The target is TusB, a sulfurtransferase complex subunit from Shewanella.

Target sequence: MILHTIQTSPAKGNRLALCLRFMREQDSLLLLGDGINSLLSPQIKQQLSNTTLYLLQDDVNARGLANALMQYDMISYEDFVALTISHNKVINW

Starting nanobody, numbered sequentially rather than by an antibody scheme: QVQLVESGGGLVQAGGSLRLSCVVSGSHFSLYVIGWYRQAPGKQRELVAAIRSQSRTDYVDSVKGRFTISKDNAKKTVYLQMNSLKPEDTADYFCNLNYPGRPDLDVWGQGTQVTVSS

Every structure and outcome here is a computed prediction, and none comes from measurement.

## Step 1: H28L and R56K

Predicted affinity fell sharply with H28L and R56K, and no reliable complex emerged. In CDR1, H28 had hydrogen-bonded to target D79 and rested against A82; leucine cannot make that bond. In CDR2, R56 had formed a salt bridge with target E25, which lysine could in principle preserve. The starting design remained the incumbent.

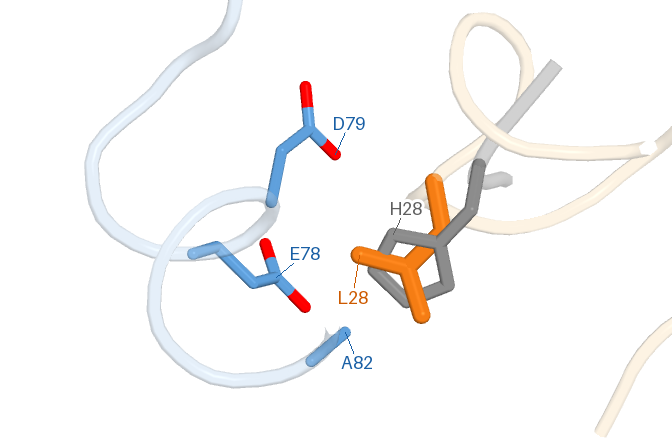
H28L near target E78, D79 and A82, with the old side chain gray, the new one orange and target residues blue. Here and below, any dashes link polar atoms that lie close in one sampled model; a bond that most other predictions lack is treated as absent in the text.

## Step 2: H28K and L31R

The CDR1 substitutions H28K and L31R were predicted to be severely damaging, leaving the binding mode unresolved. Positive charges might seem suited to target D79, but binder L31 had also lain against target Y54 and L83. That largely hydrophobic patch may accommodate arginine poorly.

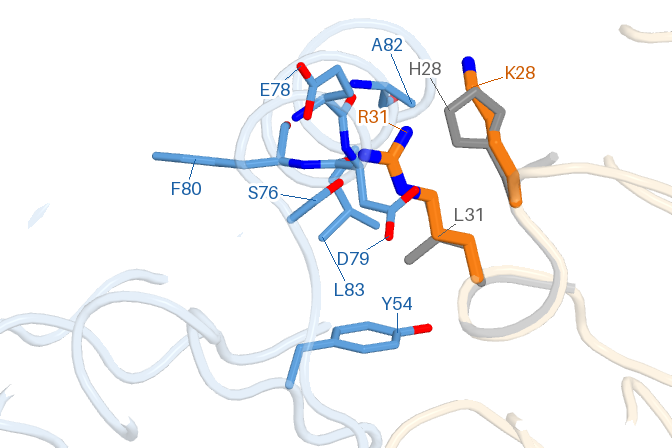
H28K and L31R overlaid on the earlier pose, near target Y54, D79, A82 and L83.

## Step 3: S27I and Y99R

With S27I and Y99R, the design badly underperformed in silico and could not be placed reliably. Binder S27 in CDR1 had made no lasting contact, whereas Y99 in CDR3 had touched target S86 and hydrogen-bonded to the A82 backbone. Either a disturbed CDR1 or a charge against this helix could have been responsible.

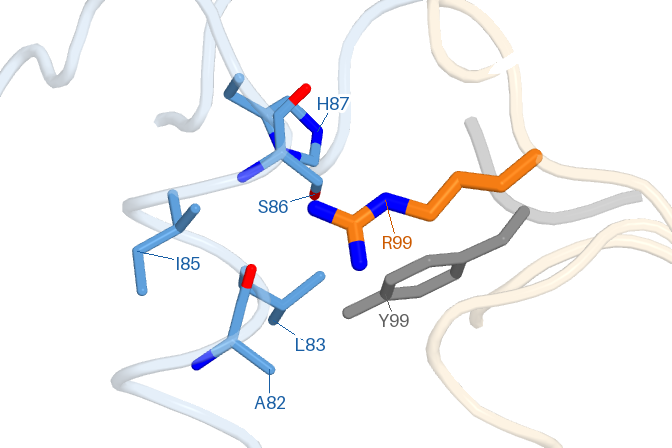
Y99R overlaid on the earlier pose, near target A82, L83 and S86.

## Step 4: S30A and S53N

Predicted affinity rose with S30A and S53N. Binder position 30 only grazed the target, before and after. In CDR2, N53 kept serine's hydrogen bond to the target L53 backbone, while its longer amide also bonded to D73. Neighboring binder Q54 gained bonds to the target L48 and T51 backbones, although R56 lost its salt bridge. The richer CDR2 network probably explained the gain, and both substitutions entered the incumbent.

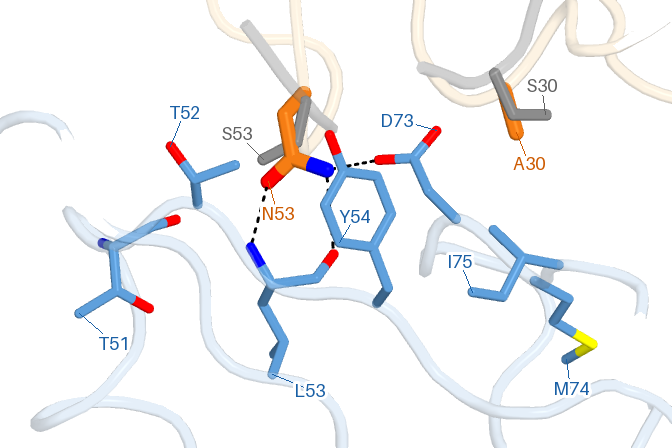
S30A and S53N near target T52, L53, Y54 and D73.

## Step 5: P100R and L105I

The calculation disfavored P100R with L105I, both in CDR3. Proline had only brushed target M1; arginine lay against it and hydrogen-bonded to S28 and the Q26 backbone. Binder position 105 stayed off the interface. Although R56 regained its salt bridge, binder N53 lost its bond to target D73, and Q54 its bond to L48. These CDR2 losses may have outweighed the gains, and the incumbent stood.

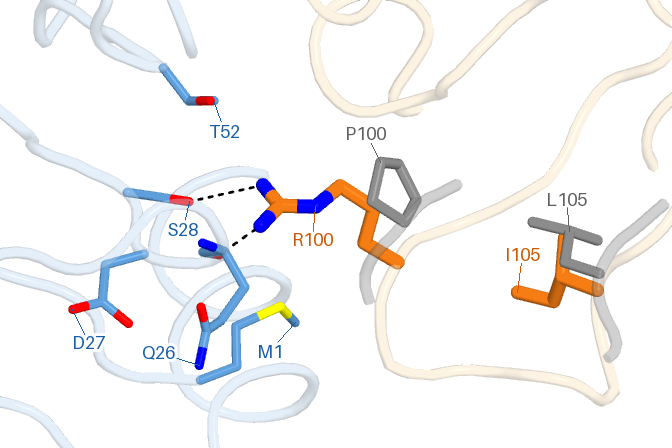
P100R and L105I, with target M1, Q26, D27, S28 and T52.

## Step 6: L31Y and S55P

Together, L31Y and S55P were predicted to weaken binding greatly, and gave no dependable pose. Tyrosine may have crowded leucine's site among target Y54, D79 and L83. Binder S55 had no stable contact, but proline could have distorted the CDR2 turn.

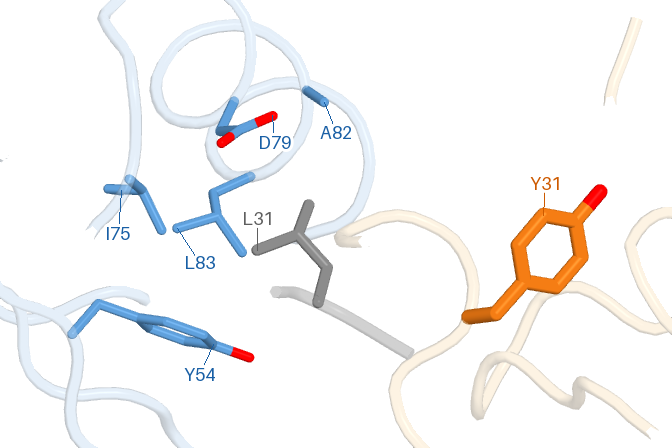
L31Y overlaid on the earlier pose, near target Y54, D79 and L83.

## Step 7: H28G and N53T

H28G and N53T brought a steep fall in predicted affinity, with no trustworthy complex. Glycine removed the ring that had met target E78, D79 and A82. Threonine, branched and shorter than asparagine, may have been unable to bridge target L53 and D73.

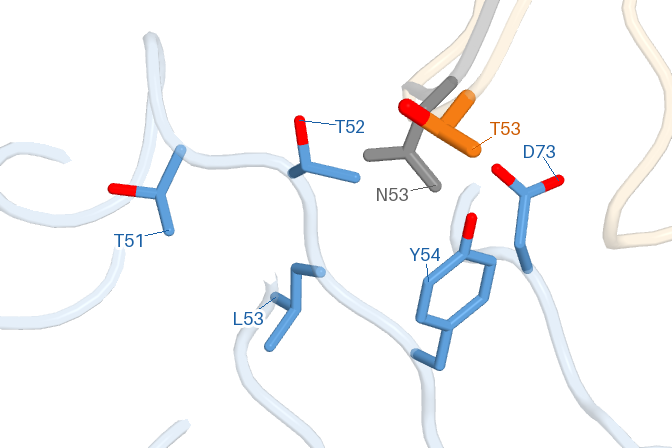
N53T near target T52, L53 and D73.

## Step 8: R56K and Y99T

R56K and Y99T were predicted to be tolerated, with no clear change, so the incumbent was retained. Lysine replaced arginine's bond to the target N50 backbone with bonds to N50 and the S49 backbone. Threonine gave up tyrosine's hydrogen bond and contact with target S86, while binder S55 gained a bond to the target Q71 backbone. Lysine's acceptability here cast suspicion on H28L in step 1, though the background had changed.

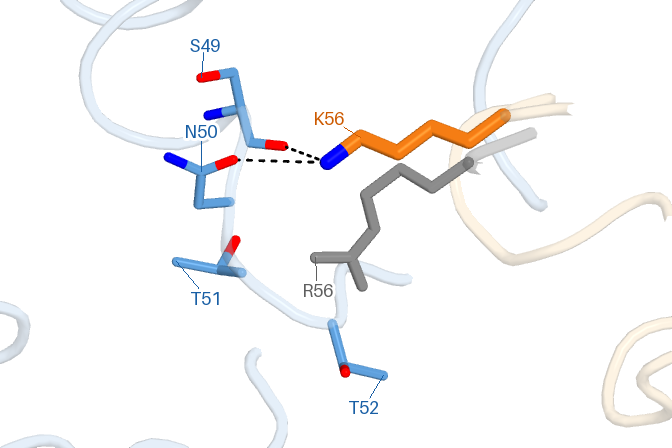
R56K near target S49, N50, T51 and T52.

## Step 9: H28V and Q54L

The pair H28V and Q54L was strongly disfavored by the calculation, and its orientation remained uncertain. Valine could not reproduce histidine's bond to target D79. Binder Q54 had nestled against target S49, L53 and Y72, bonding to the L48 and T51 backbones. Leucine has similar bulk but no amide, so it would probably leave those backbone groups unsatisfied.

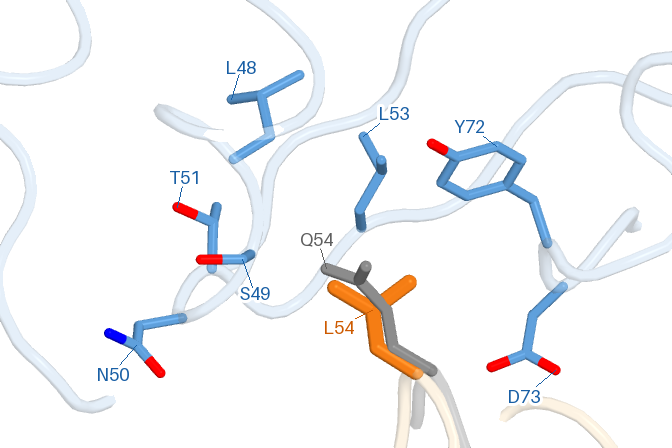
Q54L near target L48, S49, T51, L53 and Y72.

## Step 10: N53F and S55R

Introducing N53F and S55R was predicted to be highly damaging, and no convincing pose was found. Phenylalanine could not supply asparagine's bonds to target L53 and D73. Arginine added bulk and charge where binder S55 had made no persistent contact, possibly crowding the loop.

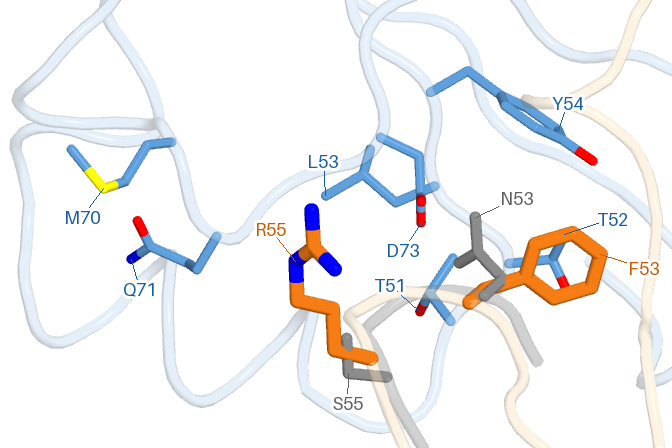
N53F and S55R near target T52, L53, Q71 and D73.

## Step 11: N53Q and P100R

N53Q with P100R outperformed the incumbent in silico and replaced it. Glutamine lost asparagine's hydrogen bonds, instead lying against target T52, Y54 and D73. Arginine made fuller contact with target M1 than proline had, and binder Q54 added a bond to target T51. Since P100R had also appeared in step 5, its value seemed to depend on the accompanying substitution.

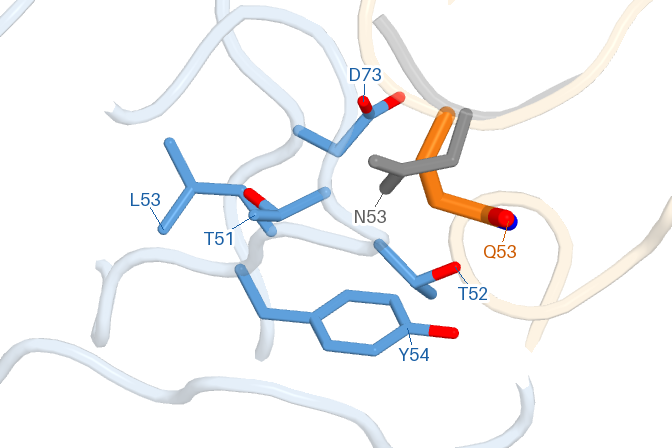
N53Q near target T52, Y54 and D73.

## Step 12: Q53R and Y99P

Predicted affinity dropped steeply with Q53R and Y99P, and the model settled on no credible arrangement. Arginine might have paired with target D73, but was perhaps too long for glutamine's place beside T52 and Y54. Proline removed the hydroxyl that had bonded to target S86 and may have reshaped CDR3.

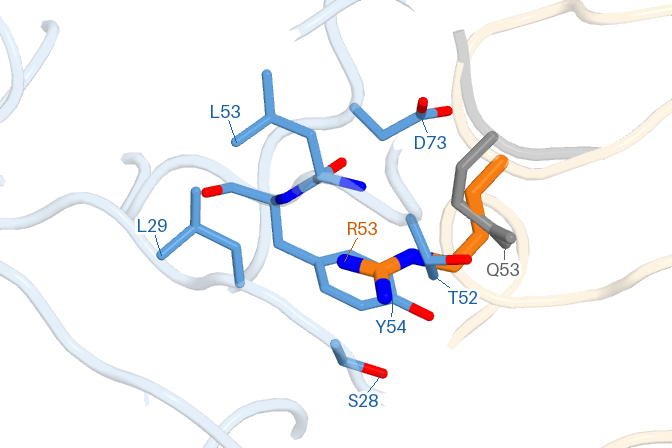
Q53R overlaid on the earlier pose, near target T52, Y54 and D73.

## Step 13: V33T and Q53N

V33T and Q53N were predicted to strengthen binding, and both were carried forward. Binder position 33 in CDR1 had no consistent target contact with either side chain. Asparagine restored the bonds to target D73 and the L53 backbone. Binder S55 bonded to the target Q71 backbone, and R56 shifted from the N50 backbone to that of S49. The restored network was a plausible cause, though an indirect effect of T33 could not be excluded.

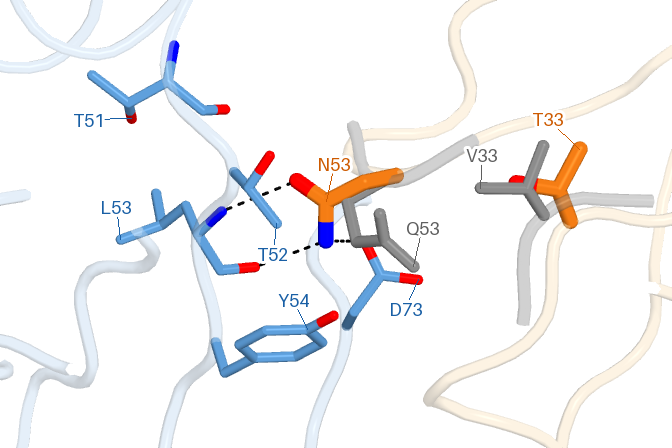
V33T and Q53N, with target T52, L53 and D73.

## Step 14: N98R and Y99L

The variant carrying N98R and Y99L underperformed the incumbent in silico. Neither new CDR3 side chain engaged the target steadily, so tyrosine's bond to target S86 went unreplaced. Binder S55 also lost its bond to target Q71. Because step 8 had tolerated losing tyrosine, the S86 bond alone may not explain the decline.

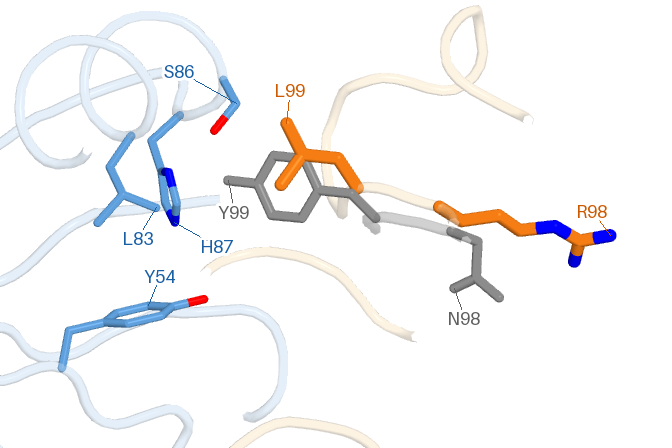
N98R and Y99L, with target Y54, L83, S86 and H87.

## Step 15: L31A and R100F

L31A and R100F were predicted to weaken binding substantially. Alanine only skimmed target Y54, abandoning leucine's contacts with D79 and L83. In the incumbent, R100 had hydrogen-bonded to target S28, T52 and the Q26 and D27 backbones. Phenylalanine lost these bonds and lay against target Y54 and L83, apparently without making up for either loss.

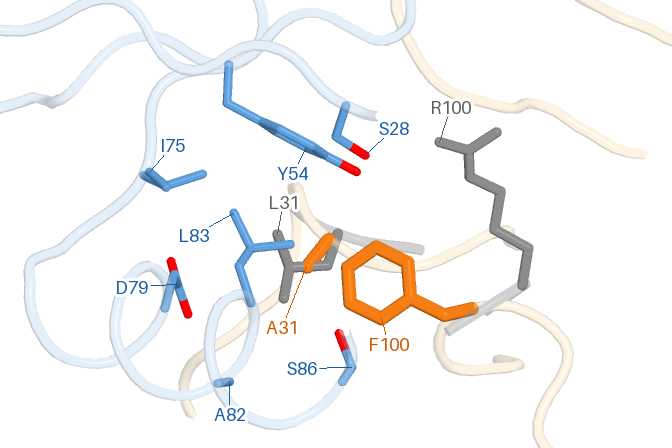
L31A and R100F near target S28, Y54, D79 and L83.

## Step 16: S55I and Y99M

The calculation heavily disfavored S55I with Y99M. Isoleucine exchanged serine's bond to the target Q71 backbone for contact with S49 and Y72, while methionine scarcely reached target A82 and S86. Binder N53 lost its bond to target D73 and its close fit against T52 and L53, suggesting that the larger residue at 55 had displaced CDR2.

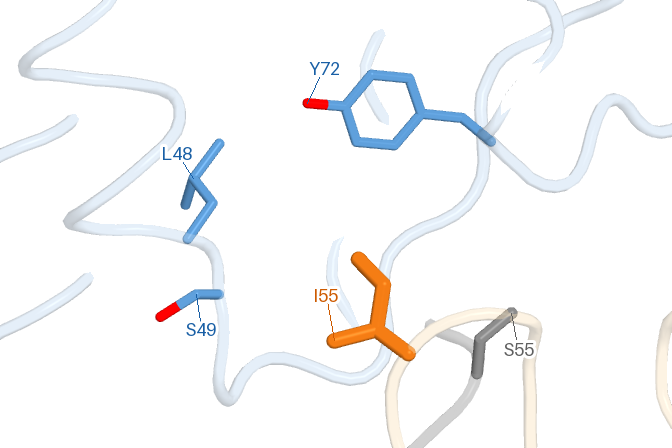
S55I near target L48, S49 and Y72, with the old binder overlaid on the new pose.

## The resulting design

The step 13 design was best overall, carrying S30A, V33T, S53N and P100R. It far outperformed the start in silico, and its interface was predicted with confidence.

Final sequence: QVQLVESGGGLVQAGGSLRLSCVVSGSHFALYTIGWYRQAPGKQRELVAAIRNQSRTDYVDSVKGRFTISKDNAKKTVYLQMNSLKPEDTADYFCNLNYRGRPDLDVWGQGTQVTVSS

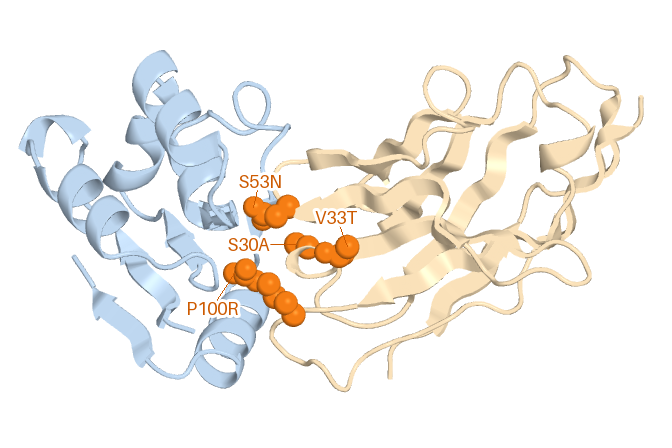
The final complex, with the target pale blue, the binder pale orange and side chains differing from the start as orange spheres.

## What TusB asks of a binder

The predictions favor a polar CDR2 that hydrogen-bonds to the target's exposed backbone and D73. An amide suited binder position 53, with asparagine in the best design and glutamine workable. Q54 tied the loop to target L48 and T51, a small serine at 55 reached Q71, and position 56 accepted arginine or lysine. Framework K71 supplied a salt bridge to target D73.

In CDR1, the predictions favor H28 for bonding to target D79, and a medium-sized hydrophobe, L31, against target Y54 and L83. In CDR3, they favor R100 donating hydrogen bonds around target Q26 to S28, though its benefit depended on context. Binder Y99 met target S86 but was replaceable in one setting.

Designs fared poorly when they replaced H28 or L31, put very bulky or branched residues at 53, stripped the amide from 54, or placed proline or larger side chains at 55. All substitutions came in pairs, so these preferences for individual positions remain inferences.